# Variants of a minibinder against an NYN domain-containing protein

The target was an NYN domain-containing protein from Alphaproteobacteria.

Target sequence: MENQRRVAVYVDGFNLYHAIDELNVPKLKWLNLDALARSLLCPQETLVKCHYFTSIVDWNPKKEANHRAYIAAQRAQGVTITYGTFKTSKRHCAQFSRQCLFREEKRTDVALGVQIVADALTDVFDRLILVTADTDQIPSVSLVHKLRPNIQLTWAAPPNRMRNAREIGKIVKDRIEIKAGRLAACRLPQVIQDHQQKVIARIPPAYL

Starting binder sequence: NKSPPEDEAFLADNRGRFVRLIARAFRDIQIGLDLADSDEGDPDENQRRASRYYQKAQDILQQLADEA

Here is the predicted structure of the unmutated complex.
């Protein structure tokens, strides 16, 4: 009885972050994505990949520092990370931060969509779990479904996002809502250390 | 039975082209990410150039979705 399904979990970083931020419980933002991914698996499944997609914004130094600490913590948990740095003049983004945020979201969408299709075509997984409510992923999910119909698709909706992703639910029938209780069970420790007890990352004060 | 389902036959017929197009999309994304992370040149121009590469990758993904 060694039929273990290989599961890959793909996390839309901005989509998940915004949903968690709206819960207005700052400590839930210090999230262990590997633990979250494992919590979504069935007992006989193996996590082969947890892949986090995000962009780093350098125009807000506090947010940049918090985000880099979060990335370091995820890397210490074995999470695969794809990110770019959104660099711009300090004066521009201090004044037009919403425009800068919109461009960040678009690059995350594209990188995630291409990655899940590529991994499906190269036999990385037997089950795909997509953590997002962004309907812009429908073409890539639909393509995976058509090209590899034996791959099981699971949609993991961020908190309070089941309604937003109803269109995803028409294509992906296996659905999980990530609720606050699951997030609370998947928090990182306040201090992350490597095997030599060197501090890798600390919880940002803003997440306390 | 071990015969491929109809969807596996579609992939066999189109696999090489789809793989090549996806590889190109990956390269475009990586070029965009490298531009966005660069400390050289004008960071605002680097972001505009990176966005054009992301758009190229998106266009490829859309093309594959339309063809399937």
């Amino acid at each position: 009885m060694e039929n273990q399904r290989r599961v890959a979990v793909y996390v839309d970083g901005f989509n998940l972050y915004h949903a968690i931020d709206e819960l207005n419980v700052p400590k839930l933002k210090w999230l262990n994505l590997d633990a979250l991914a494992r919590s979504l698996l069935c007992p006989q499944e193996t996590l082969v990949k947890c892949h986090y997609f995000t962009s780093i914004v350098d125009w807000n130094p506090k947010k940049e520092a918090n985000h880099r600490a979060y990335i370091a913590a995820q890397r210490a948990q074995g999470v695969t990370i794809t990110y770019g740095t959104f660099k711009t003049s300090k004066r521009h983004c201090a004044q037009f931060s919403r425009q800068c945020l919109f461009r960040e979201e678009k690059r995350t969408d594209v990188a995630l969509g291409v990655q899940i299709v590529a991994d499906a075509l190269t036999d990385v997984f037997d089950r795909l779990i997509l953590v997002t409510a962004d309907t812009d992923q429908i073409p890539s999910v639909s393509l995976v479904h058509k090209l590899r119909p034996n791959i099981q698709l699971t949609w993991a909706a961020p908190p309070n996002r089941m309604r937003n992703a109803r269109e995803i639910g028409k294509i992906v029938k296996d659905r999980i809502e990530i609720k606050a209780g699951r997030l609370a069970a998947c928090r990182l420790p306040q201090v992350i250390q490597d095997h030599q007890q060197k501090v890798i990352a600390r919880i940002p004060p803003a997440y306390l | 039975n071990k015969s491929p389902p109809e969807d596996e036959a579609f992939l066999a017929d189109n696999r090489g082209r789809f793989v090549r197009l996806i590889a190109r999309a990956f390269r475009d994304i990586q070029i965009g990410l490298d531009l966005a992370d660069s400390d050289e040149g004008d960071p605002d121009e680097n972001q505009r150039r990176a966005s054009r590469y992301y758009q190229k990758a998106q266009d490829i993904l859309q093309q594959l979705a339309d063809e399937a």

Every structure here was predicted, and every change in binding was computed from those predictions rather than measured.

## Round 1: F10Y+A25S+I29M

The first round made three replacements in the binder, F10Y+A25S+I29M, and the result was expected to bind about as well as the start. All three sat in helix 1. F10 had rested against the target's L147, whereas tyrosine found no lasting partner. S25 only grazed the target's V114, which alanine had packed against, and M29 gave up V114 while keeping V110 and A111. Meanwhile, the binder's I22 reached the target's L121. Gains and losses may have cancelled, and the starting design remained the incumbent, the one to beat.

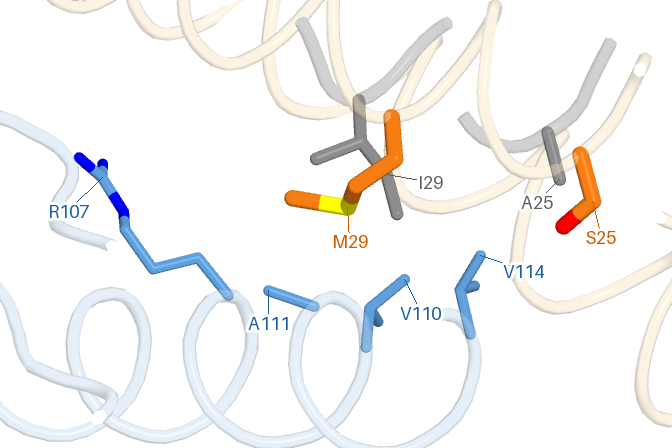
I29M and A25S are shown near the target's R107, V110, A111 and V114, with old side chains in gray, new ones in orange and target residues in blue. The close-ups each come from a single predicted structure, whose polar contacts are dashed; the text goes by what most predictions agree on, which may be fewer bonds.

## Round 2: D37A

D37A, at the end of helix 1, was expected to give a stronger binder and became the incumbent. Position 37 hydrogen-bonded to the target's K87 both before and after, because that bond used the binder's backbone. The contacts therefore did not explain the gain. One possibility is that alanine, which favors a helix more than aspartate does, steadied this stretch.

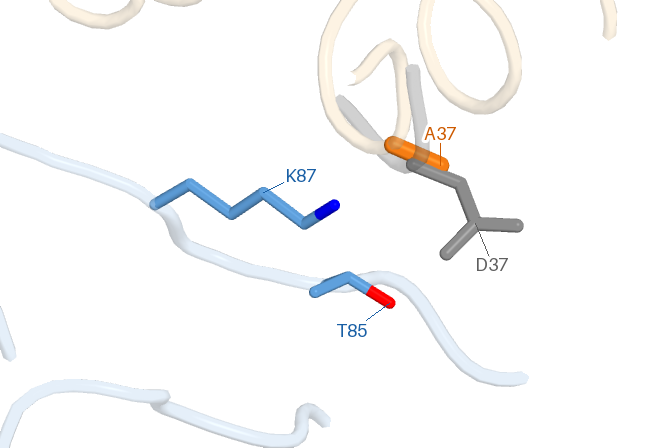
D37A is shown beside the target's T85 and K87.

## Round 3: A36M

Next door, A36M was expected to make a weaker binder. Alanine had only brushed the target's T85, K87 and R107. Methionine reached the target's F86, and the binder's L33 settled against R107, but the binder's Q47 lost its own packing on F86 and its hydrogen bonds to R107 and the K87 backbone. The longer side chain seemed to have displaced a more useful neighbor, and A36 stayed.

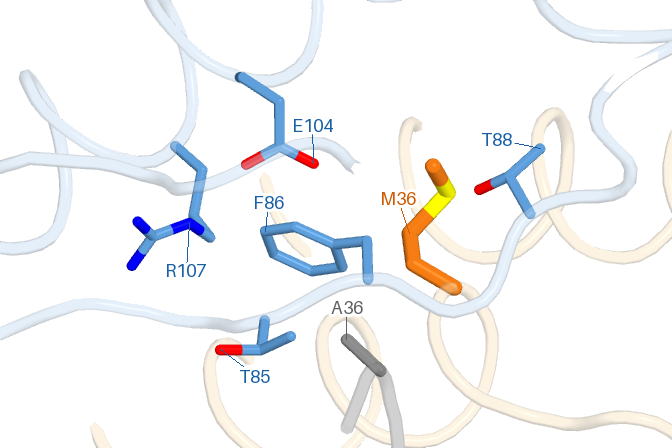
A36M is shown among the target's T85, F86, T88, E104 and R107.

## Round 4: L64F

With L64F, late in helix 2, the design was expected to be a far weaker binder. Leucine had lain against the target's L143. The variant could not be placed reliably on the target, so there were no new contacts to interpret. The rigid ring may have been too bulky for this spot, and the incumbent kept its leucine.

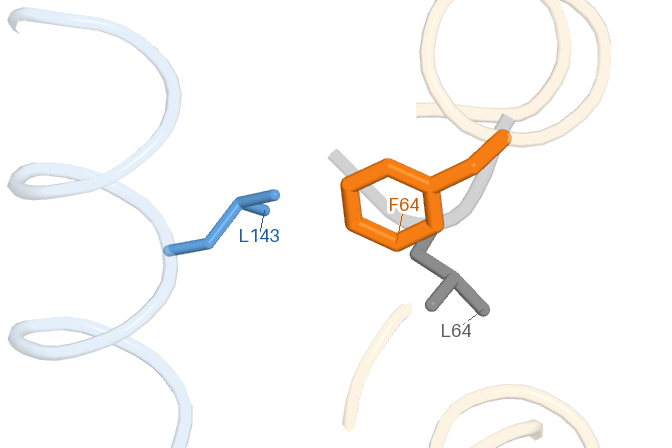
L64F is shown with the target's L143.

## Round 5: F26V

F26V, in helix 1, was expected to produce a far stronger binder. Phenylalanine had spread over the target's V114, Q115 and A118, while valine met only V114. Elsewhere, the binder's I22 gained packing on the target's L121 and D44 gained a hydrogen bond to the target's S89, although Q47 lost its bond to the target's K87 backbone.

Why would a smaller side chain help? Perhaps the ring had kept the neighboring residues from settling against the target helix. F26V joined D37A in the incumbent.

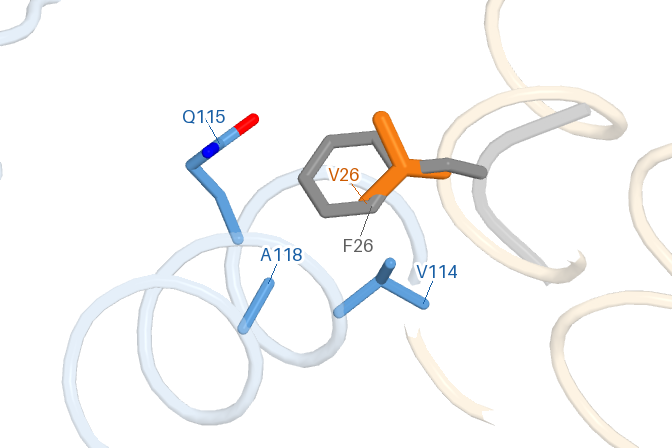
F26V is shown against the target's V114, Q115 and A118.

## Round 6: L33D

A far weaker binder was expected from L33D. This helix 1 leucine had sat loosely by the target's strand at T82, Y83 and G84. Aspartate formed a salt bridge with the target's R107, and nearby backbone hydrogen bonds rearranged, while the binder's I22 and P43 came away from the target's L121 and K87, respectively. The salt bridge probably could not repay the cost of stripping water from a charge and disturbing the packing. The replacement was dropped.

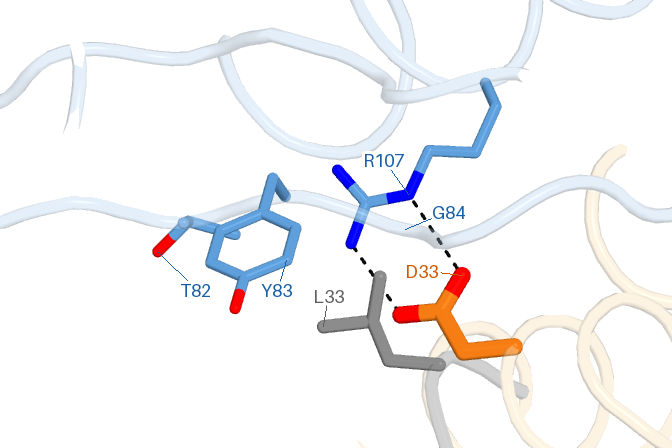
L33D is shown with the target's T82, Y83, G84 and R107.

## Round 7: V19M

The V19M variant was expected to be a weaker binder and was set aside. From helix 1, valine and methionine alike only skimmed the target's L121 and T122, so the contacts offered no explanation. Methionine may have added flexibility without finding anywhere to pack.

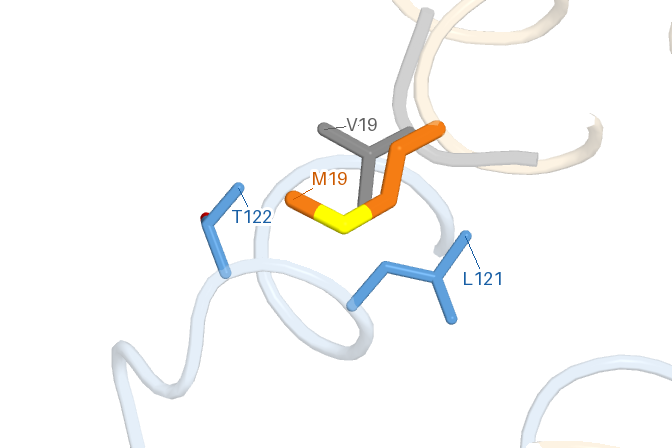
V19M is shown near the target's L121 and T122.

## Round 8: F18Q+V19T+L33E

Together, F18Q+V19T+L33E were expected to yield a far weaker binder, and the incumbent stood. F18 had leaned on the target's L147, while V19 and L33 had made only glancing contact. With all three helix 1 positions turned polar, no dependable binding arrangement emerged. Loss of hydrophobic surface was a plausible cause, and the acid at 33 recalled L33D, but no single replacement could be blamed.

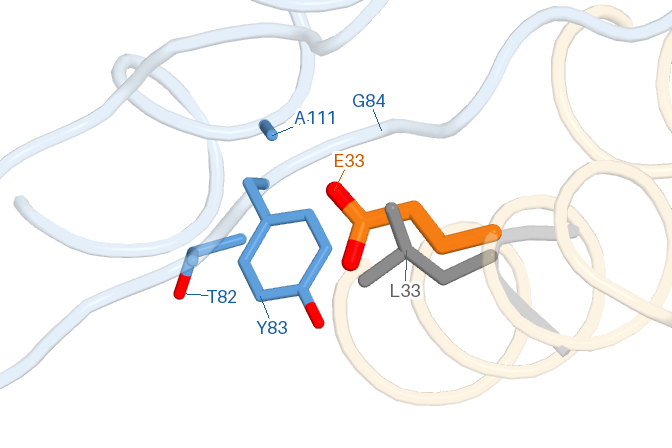
L33E is shown near the target's T82, Y83, G84 and A111, with the variant laid onto the earlier design's pose.

## Round 9: P43G

P43G, at the start of helix 2, left the expected binding about unchanged. Proline had packed against the target's K87 and T88. Glycine hardly reached them, and the binder's D44 lost a hydrogen bond to the target's S89. Those contacts apparently counted for little, but with nothing gained, the incumbent kept P43.

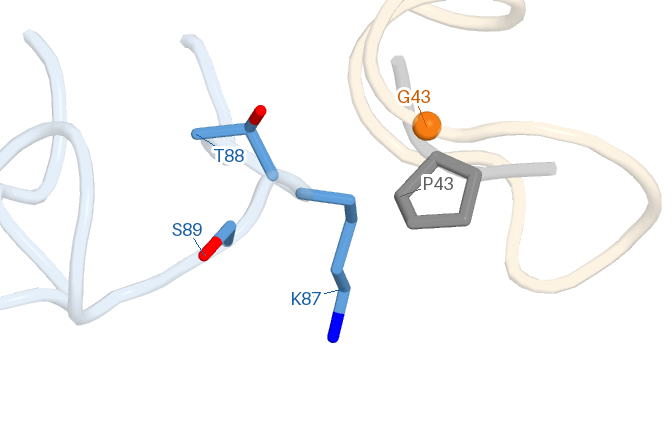
P43G is shown beside the target's K87, T88 and S89.

## Round 10: I22E

With I22E, the expectation was a far weaker binder. Isoleucine had reached from helix 1 into the hydrophobic patch formed by the target's V114, V117, A118 and L121. In the variant, the binder sat differently on the target, and glutamate paired with the target's R148. The likely reading is that the patch could not accommodate a charge, and a salt bridge elsewhere was a poor substitute. I22 was retained.

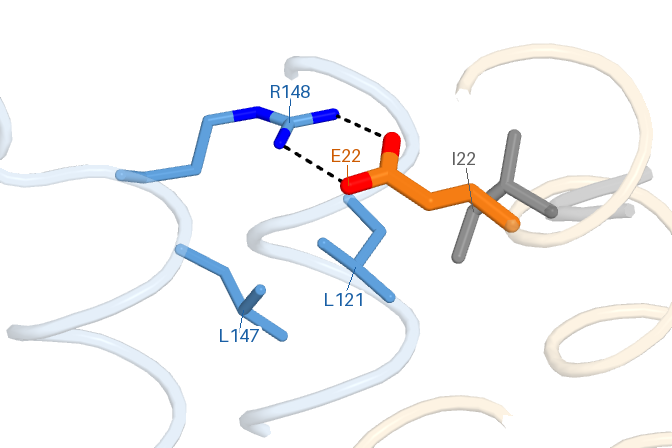
I22E is shown with the target's L121, L147 and R148, with the old binder laid onto the new pose.

## Round 11: L64Y

L64Y was expected to make a much weaker binder and was not kept. In this incumbent, L64 only lightly touched the target's V117 and L143, yet tyrosine left the complex without a trustworthy predicted structure. Phenylalanine had done the same, which suggested that the trouble lay in the ring more than in the hydroxyl. Light contact did not necessarily mean spare room.

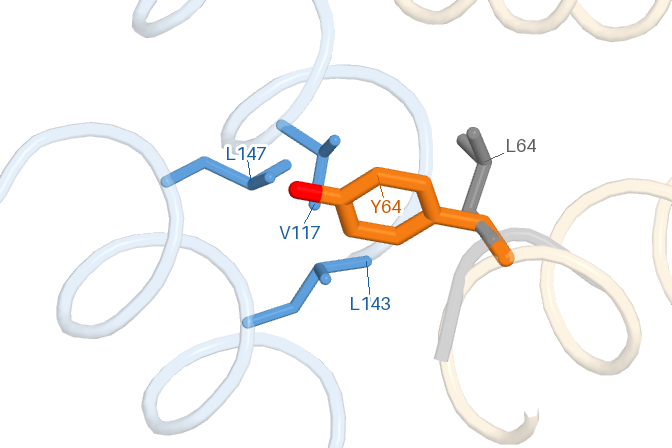
L64Y is shown near the target's V117, L143 and L147, with the variant laid onto the earlier design's pose.

## Round 12: Q47L

Q47L, in helix 2, gave what was expected to be a weaker binder. Glutamine had packed on the target's F86 and hydrogen-bonded to R107 and the T85 backbone. Leucine, which has no side-chain amide to make such bonds, merely grazed the target's T88, R103 and R107. The binder's A37, P43 and D44 also lost contacts with the target's loop, though L64 gained packing on the target's L143. Glutamine appeared to organize this polar region, and it stayed.

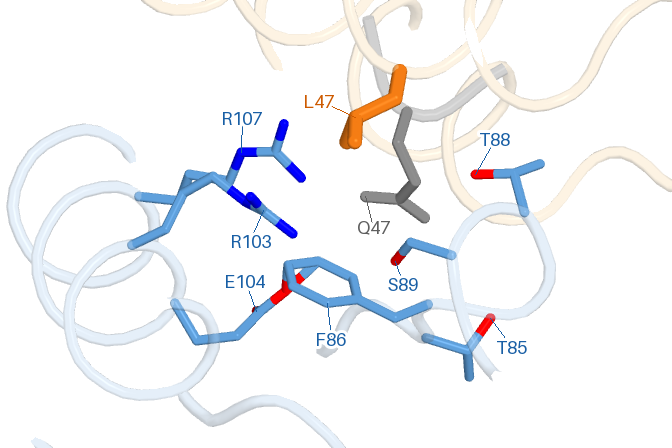
Q47L is shown among target residues including T85, F86, T88, R103 and R107.

## Round 13: Q58F

Further along helix 2, Q58F was expected to leave a far weaker binder. Glutamine had rested on the target's V110. A hydrophobic ring might seem a natural partner for valine, but the variant had no convincing placement on the target. Crowding was a possible reason, with no contacts available to confirm it. The incumbent was unchanged.

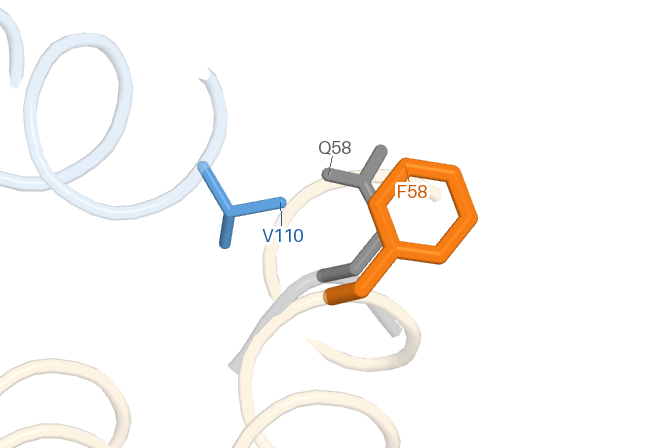
Q58F is shown by the target's V110, with the variant laid onto the earlier design's pose.

## Round 14: I29E

The design carrying I29E was expected to be a weaker binder. This helix 1 isoleucine had covered the target's V110, A111 and V114. Glutamate kept only A111 and formed a salt bridge with the target's R107, which lost hydrogen bonds to the binder's S51 and Q47 backbone. The acid seemed both to sacrifice packing and to compete for an arginine that already had partners, so I29 remained.

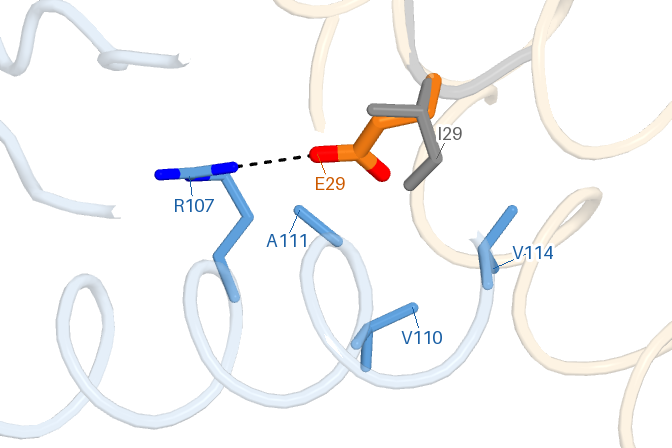
I29E is shown with the target's R107, V110, A111 and V114.

## Round 15: F18L

A weaker binder was expected from F18L, in helix 1. The ring had packed against the target's L147, whereas leucine scarcely reached L147 or L121. The binder's V19 picked up the target's T122, and D44 lost a hydrogen bond to the target's S89. Hydrophobicity alone was apparently not enough here without the ring's reach, and F18 was kept.

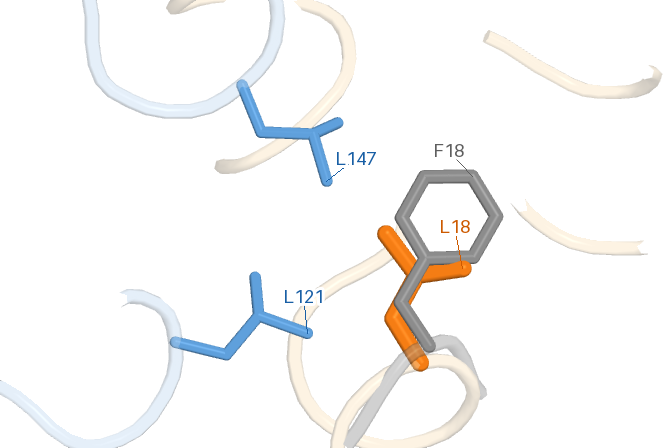
F18L is shown near the target's L121 and L147.

## Round 16: D7A+V19L+V26L

The combination D7A+V19L+V26L was expected to be a stronger binder and took over as the incumbent. All three helix 1 positions packed more fully. A7 settled on the target's P149 and L19 on its L121, where their predecessors had made only slight contact, and L26 extended from the target's V114 to Q115 and A118. The binder's P4 also gained the target's P149 and N150, and F10 gained its L147, while Q47 lost the bond to the target's T85 backbone.

L26 reached the same residues that F26 once had, hinting that phenylalanine's drawback had been its shape. Still, none of these replacements was tried alone, so the credit belonged to the set.

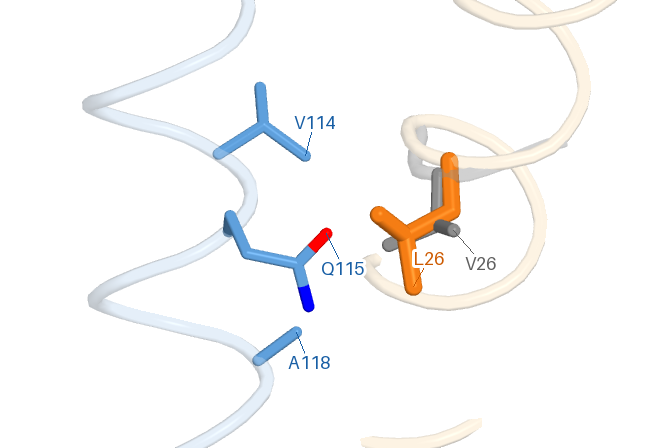
V26L is shown against the target's V114, Q115 and A118.

## Round 17: D44G

With D44G, early in helix 2, the binder was expected to be neither clearly stronger nor weaker. Aspartate had hydrogen-bonded to the target's T88 and the S89 backbone. Glycine made no persistent contact, and the binder's A37 and Q47 lost interactions with the target's K87. Such bonds may have been worth little more than the bonds to water that could replace them. The incumbent stood.

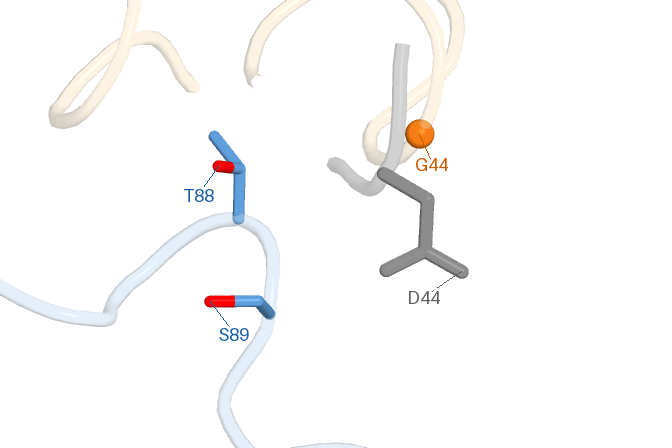
D44G is shown beside the target's T88 and S89.

## Round 18: D44E

D44E was expected to give a binder of about equal strength, and the incumbent again stayed. The longer acid only brushed the target's T88 and S89, losing aspartate's hydrogen bonds, and the binder's A37 lost its backbone bond to the target's K87. Taken with D44G, this suggested that neither the charge nor those bonds mattered much.

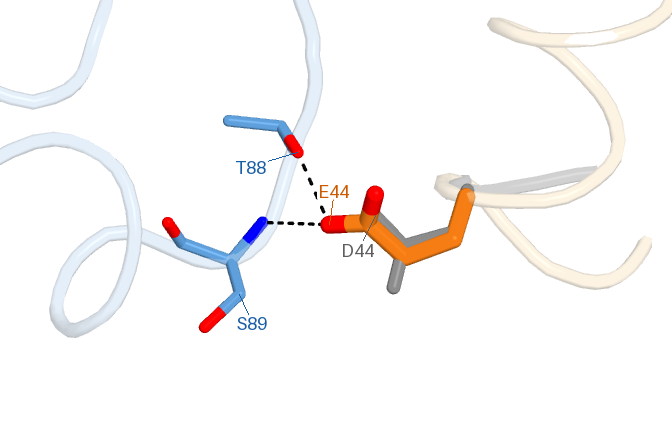
D44E is shown beside the target's T88 and S89.

## The best design overall

The best design came from round 16 and carried D7A+V19L+F26L+D37A relative to the start. It was expected to be a far stronger binder than the starting design, and its interface was predicted with confidence.

Final binder sequence: NKSPPEAEAFLADNRGRFLRLIARALRDIQIGLDLAASDEGDPDENQRRASRYYQKAQDILQQLADEA

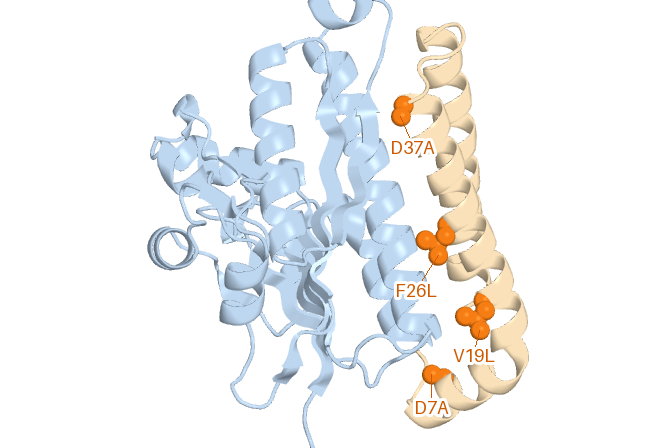
The whole final complex is shown with the target in pale blue, the binder in pale orange and the side chains that differ from the start as orange spheres.

## What this target wanted from a binder

The predictions favored an aliphatic face against the target helix running from V110 to L121, supplied by the binder's L19, I22, A25, L26, I29 and L61. At binder position 26, valine did far better than phenylalanine, and leucine did better still in company with A7 and L19. An aromatic ring was preferred at 18, where it reached the target's L147.

At the polar end of the interface, the predictions favored glutamine at binder position 47, beside the target's F86, K87 and R107, with alanine at 36 and 37. Binder positions 43 and 44 tolerated the replacements tried, despite the contacts they lost.

The predictions argued against acids at binder positions 22, 29 and 33, even though each formed a salt bridge. They also disfavored aromatic rings at 58 and 64, and methionine at 19 and 36. Overall, they favored well-fitted hydrophobic side chains that left the polar network around the target's R107 in place.